The target is a bacterial protein containing a core-binding (CB) domain, and the binder is a 92-residue helical minibinder.

Target sequence: MSPTELERYHRLYELHLTNLTLQGKRPATIDAYSRAVRRISEFFDRSPDTLSTTDLKNFFASLISTHSWSTVKLDRSGLQFFYCHTLNY

Starting binder sequence: KKKKKKILKGLEELLKMLEKLMKTPTKKNKTKFLKAIENILEDYEDDLDDDMVEIFKLILWIFSDNGNDPIKVLEKIYKVFKEIYEEAKKKQ

Computed backbone of the complex, before any changes:
């Protein structure tokens, strides 16, 4: 990840945490939804705002085969929150 | 029983629609595949394992776009639904 992309990622990540807090999410939920964003970013070595729909499909297809259903469910919810409330998609 | 047989038939239709989509990747075939998932949820959500319901909802969420679906992604999803079907058949 380039320095410029990394700086943007950190800003979006902090905004994600802020939005979770402002919506009154419980600490365990904040932890899970934050991990979702970190997991997909690490999977691609990219900020999640740069990912296509195909990238998301690839990520979840891999996640289903490698992680527990609890993790898959939480990652879906966390990423939906991020895209909806932080990226306004 | 009778409800379990209907669920298995629904899963068989789901697999057929996915096989058709993998062979002939058209918008029509994608719509049929997603509709088969919706029908199973509409009719049997309360009768399905929570994990199965969440898988179906995940697929509806990430595949509802109009974009192309890489064959490798579809193959992974097929394996998931095949495992669901085989597990459901074992519990018969």
């Amino acid at each position: 990840m380039s320095p410029t992309e990394l700086e943007r990622y950190h800003r979006l990540y902090e905004l994600h945490l802020t939005n979770l807090t402002l919506q009154g999410k419980r600490p365990a939920t904040i932890d899970a939804y934050s991990r979702a964003v970190r997991r997909i970013s690490e999977f691609f070595d990219r900020s999640p705002d740069t990912l296509s729909t195909t990238d998301l499909k690839n990520f979840f297809a891999s996640l289903i085969s490698t992680h527990s259903w609890s993790t898959v469910k939480l990652d879906r919810s966390g990423l939906q929150f991020f895209y909806c409330h932080t990226l306004n998609y | 029983k009778k409800k379990k047989k209907k669920i298995l038939k629904g899963l068989e239709e789901l697999l057929k629609m996915l096989e058709k989509l993998m062979k002939t990747p058209t918008k029509k075939n994608k719509t049929k595949f997603l509709k088969a998932i919706e029908n199973i949820l509409e009719d049997y959500e309360d009768d399905l394992d929570d994990d199965m319901v969440e898988i179906f909802k995940l697929i509806l969420w990430i595949f509802s776009d109009n974009g192309n679906d890489p064959i490798k992604v579809l193959e992974k999803i097929y394996k998931v639904f095949k495992e669901i079907y085989e597990e459901a058949k074992k519990k018969q």

The site is a mostly helical stretch of the target from about T53 to R76, where hydrophobic F60, I64 and W69 lie among positively charged K57, K73 and R76. The starting binder faces it mainly with helices 3 and 4 and the loop between them. Every structure and binding outcome here comes from computation, not experiment. Each variant is compared with the working design, the best so far, and its changes are kept only if it does better.

Q: Is the L58Y, D69L, I77L variant predicted to bind worse than the working design?

A: Yes, it is predicted to be worse, and has no reliable pose. The binder's L58, on helix 3, originally rests against target F60, I64 and R76, its loop residue D69 pairs with target K57, and its I77 grazes target I64. Crowding by tyrosine or loss of the charge pair could each be responsible.

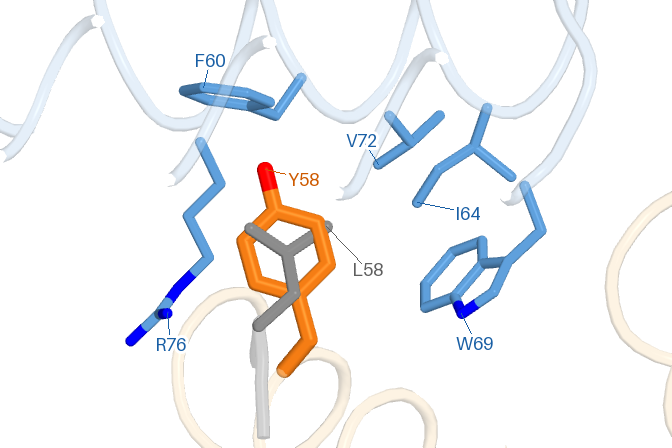
L58Y near target F60, I64 and R76, with the old side chain gray, the new one orange and target residues blue. In every panel, a dashed line is a polar contact in that particular model; the discussion ignores those that don't recur across predictions.

Q: Does K76R affect how the binder is predicted to bind?

A: It doesn't appear to. On the binder's helix 4, lysine lies against target A61, whereas arginine hydrogen-bonds to target S65. Binder W61 gains a backbone hydrogen bond to target K57, and binder L58 leaves target R76. The exchanges seem to balance, and lysine stays.

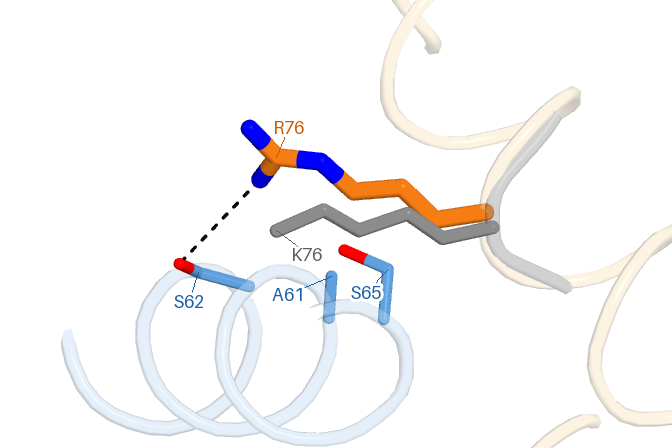
K76R near target A61 and S65, with the old binder laid onto the new pose.

Q: Do E54N, I62M and K76E cost us any predicted binding?

A: Yes, much predicted binding is lost, and the placement becomes uncertain. Asparagine cannot keep binder E54's salt bridge to target R76, methionine reshapes binder I62's fit against target K57 and F60, and glutamate reverses the charge beside target A61. Their effects cannot be separated.

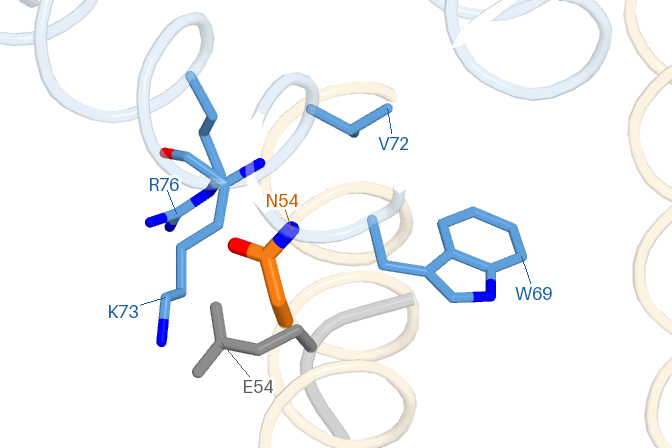
E54N near target K73 and R76.

Q: Is the modelled interaction likely to be reinforced by E45G?

A: No, it is likely left as is. This position on the binder's helix 2 has no lasting target contact with either residue. Glycine often destabilizes helices, but no penalty shows here, and the change is not kept.

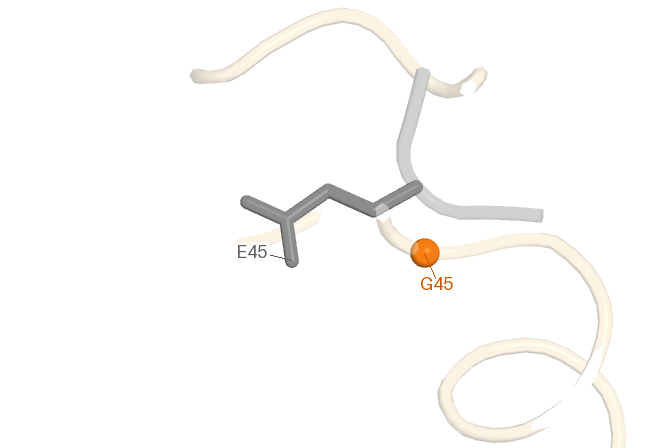
E45G, with no target residue close enough to draw.

Q: Is the D51V, E54H, I55M variant predicted to bind worse than the working design?

A: Yes, it is predicted to be far worse, with no trustworthy pose. All three changes lie on the binder's helix 3, where D51 and I55 touch target W69 and E54 meets target K73 and R76. Removing two acids near these basic residues is a plausible cause, though methionine may contribute.

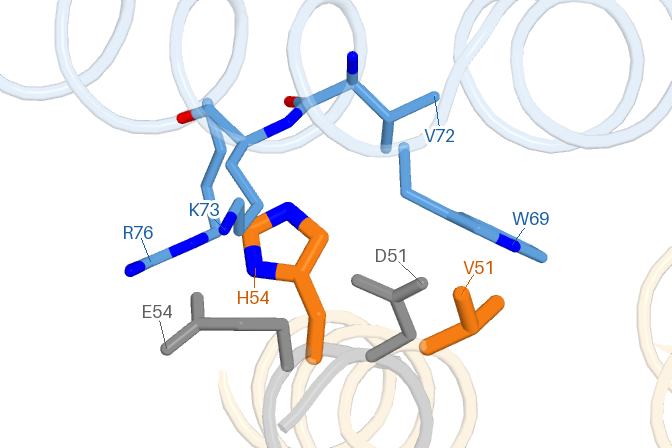
E54H and D51V near target W69, K73 and R76, with the variant laid onto the earlier pose.

Q: Does E54R make a difference to predicted binding?

A: It seems to: predicted binding weakens sharply, and no dependable pose remains. The binder's glutamate lies against target K73 and pairs with target R76, so arginine probably turns attraction into repulsion. This fits the poor showing of the variants with asparagine or histidine there, which also lack the acid.

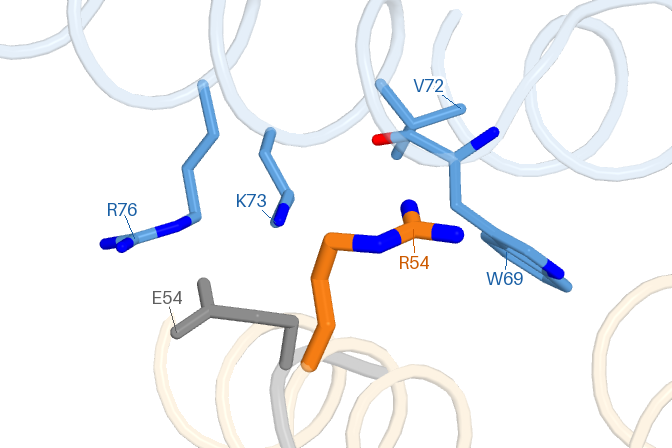
E54R near target K73 and R76, with the variant laid onto the earlier pose.

Q: Do L58W, W61Y and G67Y carry a cost in predicted binding?

A: Yes, the predicted loss is large, and the binder cannot be placed reliably. Its L58 and W61 originally share target F60 and R76, while its loop residue G67 skims target K57. The new rings may fit poorly, or the loop may need glycine's flexibility.

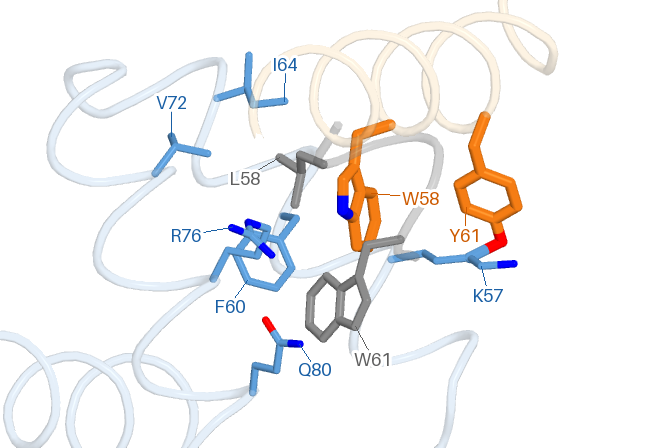
L58W and W61Y near target F60, I64 and R76.

Q: Is I55Y likely to reinforce the modelled interaction?

A: Yes, it is likely reinforced greatly, and this becomes the working design. Both residues at this helix 3 position lie against target W69, but tyrosine's flat ring probably covers the tryptophan better. The interface also shifts: binder E54 reaches target W69, binder W61 adds packing and a backbone hydrogen bond with target K57, and binder L58 leaves target F60 and R76.

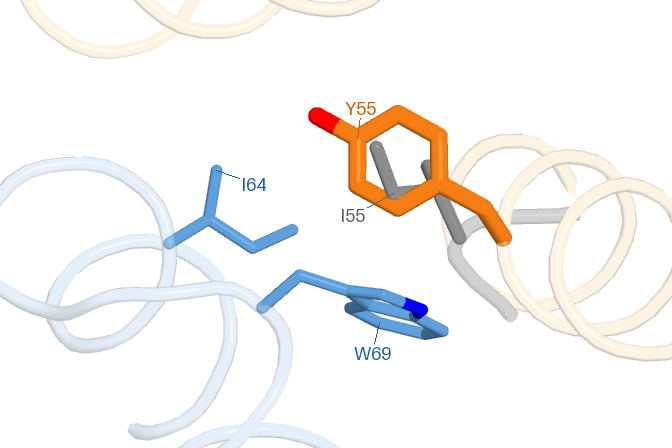
I55Y near target I64 and W69.

Q: Is the Y55R, D69M, V80M variant predicted to bind worse than the working design?

A: No, it is predicted to be better, and all three changes are kept. Binder R55 stays on target W69, possibly through cation–π attraction. On helix 4, M80 reaches that same tryptophan, where valine had no steady contact. Binder position 69 is by now off the interface with either residue. Binder K76 also meets target W69, while binder E54 and L58 leave it. No one change can be credited.

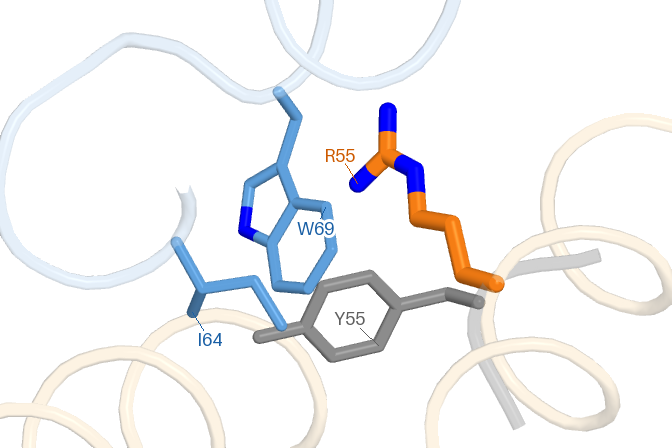
Y55R near target I64 and W69.

Q: Do E13I, I62V and K76G affect predicted binding?

A: They seem to: predicted binding weakens. Binder position 13, on helix 1, stays clear of the target. The shorter V62 keeps target A61 but loses K57 and F60. Glycine gives up binder K76's hydrogen bonds to the backbone of target I64 and H67, and its packing on target I64 and W69. Either loss could matter, so the working design stands.

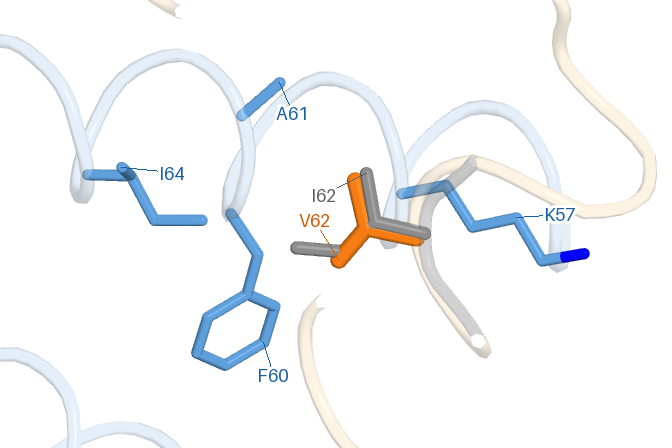
I62V near target K57, F60 and A61.

Q: Does W61E cost us anything in predicted binding?

A: Yes, a great deal of predicted binding is lost. The binder's tryptophan on helix 3 lies against target L56 and K57, with a backbone hydrogen bond to K57. Glutamate instead pairs with target R76, and binder E54 pairs with target K73. These new salt bridges apparently cannot replace a broad nonpolar surface.

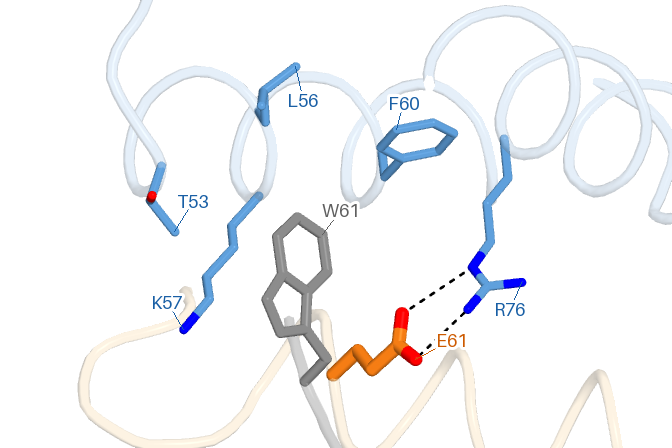
W61E near target L56, K57 and R76.

Q: Is the modelled interaction likely to be reinforced by N39D, D43N and L48I?

A: Yes, it is likely reinforced, and all three enter the working design. Binder positions 39 and 43 are on helix 2 and position 48 is in the following loop. None holds a target contact before or after, so contacts do not explain the gain.

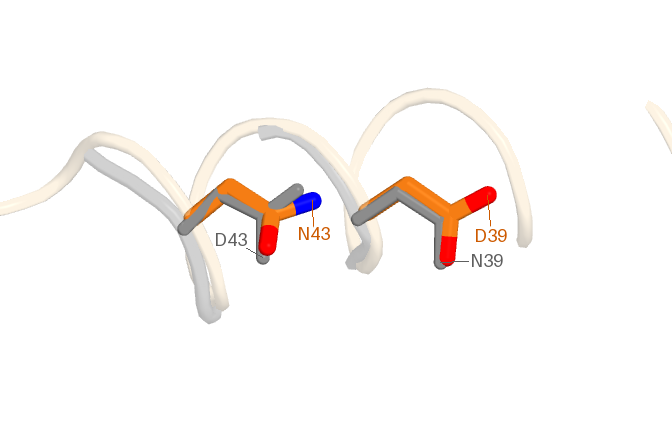
N39D and D43N, with no target residue close enough to draw.

Q: Is the R55Y, S64D, K76Q variant predicted to bind worse than the working design?

A: Yes, it is predicted to be worse. Binder Y55 still covers target W69, and binder position 64 only brushes target K57 either way. Glutamine at 76 lies against target I64 and S65 but lacks lysine's backbone hydrogen bonds. That loss is a plausible cause, so the result does not establish that arginine beats tyrosine at 55.

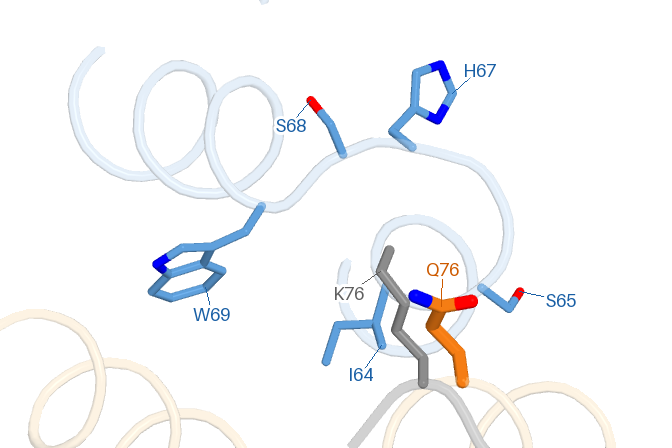
K76Q near target I64, S65, H67 and W69.

Q: Do D51N, L58P and S64D affect how the binder is predicted to bind?

A: They seem to: predicted binding weakens greatly, leaving no credible pose. Binder D51 now forms a salt bridge with target K73, which asparagine cannot keep. Binder L58 and S64 are only marginal contacts, but proline in the middle of helix 3 could distort the main binding helix.

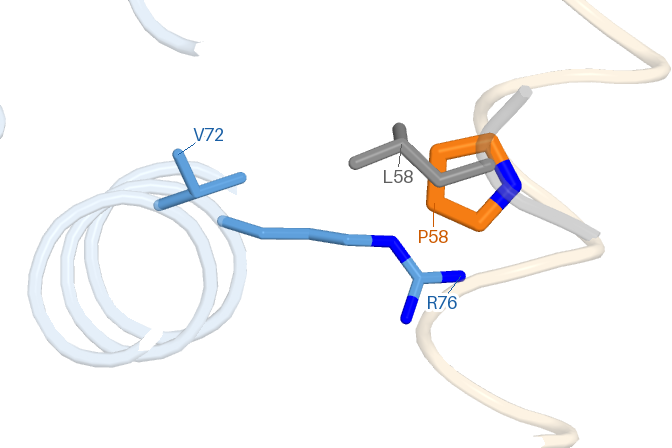
L58P near target V72 and R76, with the variant laid onto the earlier pose.

Q: Does I62V alone cost us any predicted binding?

A: No, predicted binding holds. Binder V62 again keeps target A61 and loses K57 and F60, while binder L58 moves onto F60, perhaps compensating. This suggests valine was not the main problem in the E13I, I62V, K76G variant. With no gain, isoleucine stays.

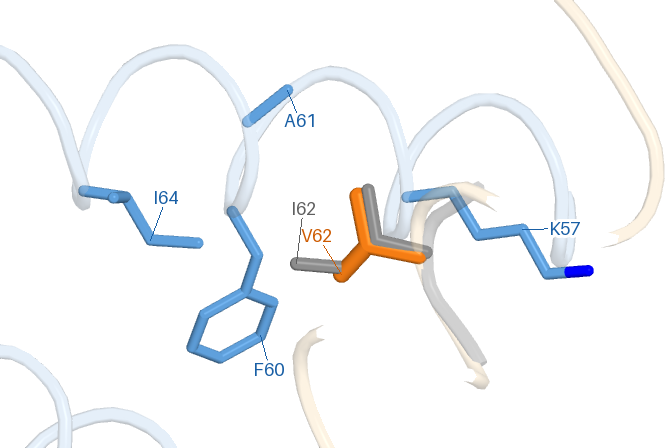
I62V near target K57, F60 and A61.

Q: Is I77A likely to reinforce the modelled interaction?

A: No, it is likely undermined. Neither residue at this helix 4 position holds a target contact, yet binder I62 loses target K57 and binder F63 loses target A61. New hydrogen bonds to target K57 and N58 do not compensate. Isoleucine may support the interface indirectly by bracing the binder's helices.

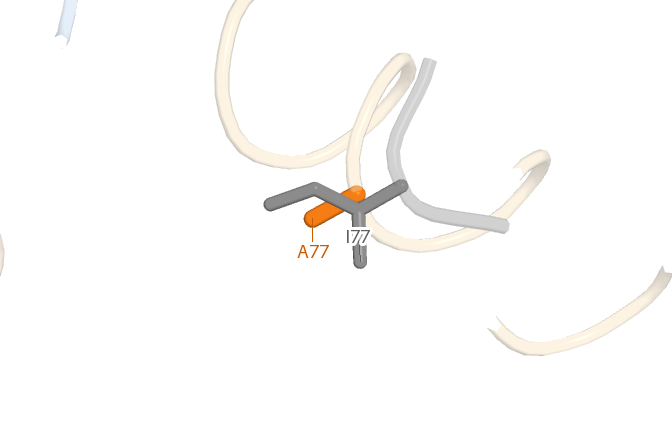
I77A, with no target residue close enough to draw.

Q: Is the D51W, L58F, I59T variant predicted to bind worse than the working design?

A: Yes, it is predicted to be much worse. Binder F58 spreads across target F60, I64, W69, V72 and R76, but W51 loses the salt bridge to target K73, and binder I62 and F63 both leave target A61. Binder position 59 stays out of contact. The ring may displace its neighbours, though the lost charge could matter as much.

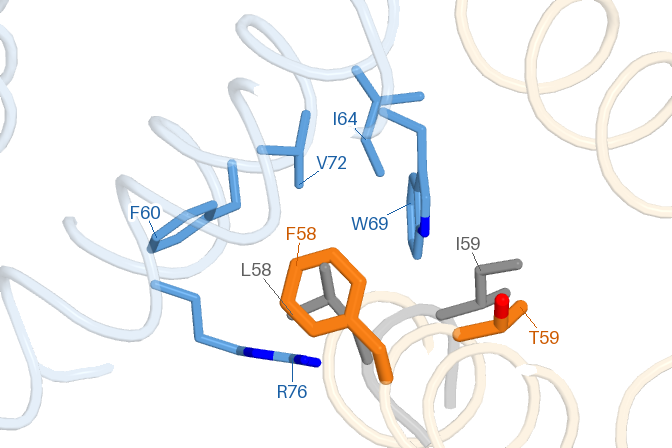
L58F and I59T near target F60, I64, W69, V72 and R76.

Q: Do D51Q, V73N and K76L make a difference to predicted binding?

A: They seem to: predicted binding weakens severely. Binder N73 improves on valine's glancing contact with a hydrogen bond to the backbone of target A61. However, binder Q51 loses the salt bridge to target K73, and binder L76 rests on target S65 without lysine's hydrogen bonds. The lost charged groups probably outweigh the gain.

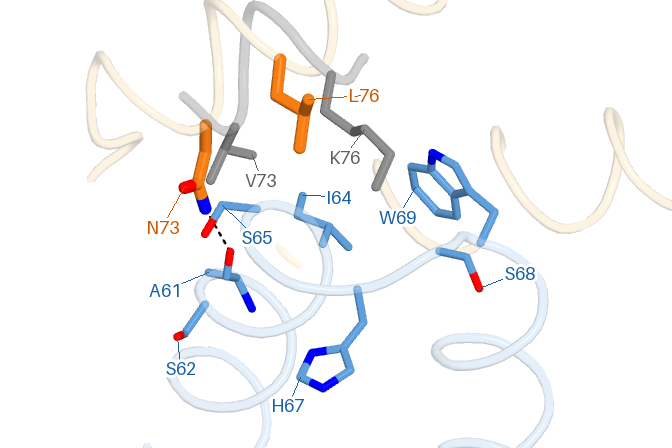
K76L and V73N near target A61, I64, S65 and H67.

Q: Does K76G alone cost us anything in predicted binding?

A: Yes, the predicted loss is large. Binder G76 only grazes target I64 and S65, losing the hydrogen bonds to the backbone of target I64 and H67 and the packing on target W69. Binder D51 and L58 move onto W69 without rescuing it. Lysine's reach and charged tip probably both count, and glycine may also loosen helix 4.

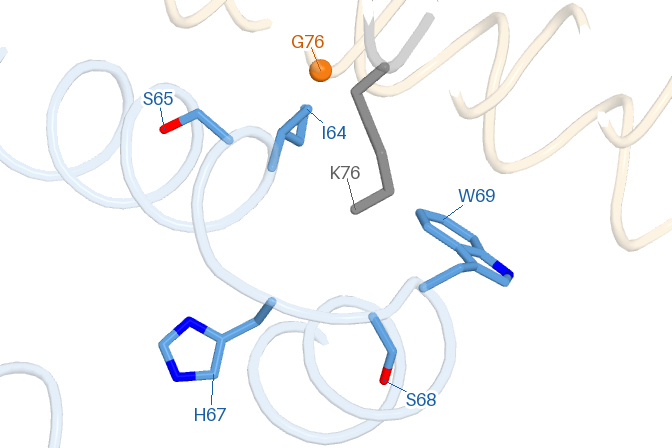
K76G near target I64, S65, H67 and W69.

The best design overall carries N39D, D43N, L48I, I55R, D69M and V80M relative to the start. It is predicted to bind far better than the starting binder, and its interface is modelled with confidence.

Final binder sequence: KKKKKKILKGLEELLKMLEKLMKTPTKKNKTKFLKAIEDILENYEDDIDDDMVERFKLILWIFSDNGNMPIKVLEKIYKMFKEIYEEAKKKQ

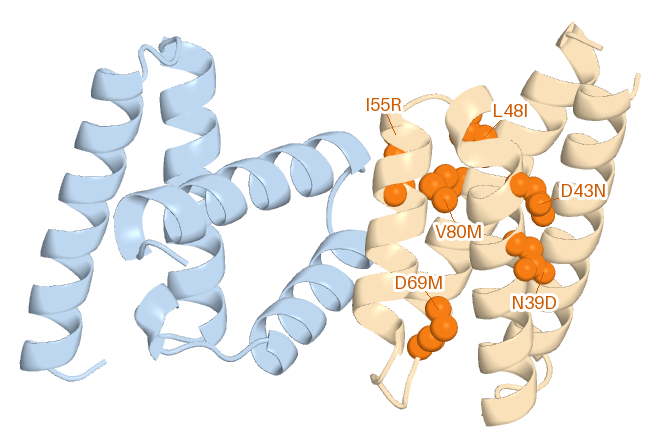
The final complex, with the target pale blue, the binder pale orange and side chains that differ from the start as orange spheres.

For this target, the predictions favor surrounding its W69 with large side chains: tyrosine or arginine at binder position 55, joined in the best design by M80 and K76. They favor a long, positively charged residue at binder 76, where lysine reaches the backbone of target I64 and H67; arginine was tested only in the starting design, where it did about as well. Binder 61 is best left as tryptophan against target L56 and K57, with isoleucine or valine at 62 and F63 covering target A61.

Acids suit the basic edges of the site: binder D51 pairs with target K73, and binder D65 with target K57. Binder E54 is also worth keeping, although its salt bridge is absent from the final model. The predictions argue against a positive charge at binder 54, trading W61 for an acid, and stripping down K76 or I77. Aromatic residues or proline at binder 58 also fare poorly, though only ever tested alongside other changes.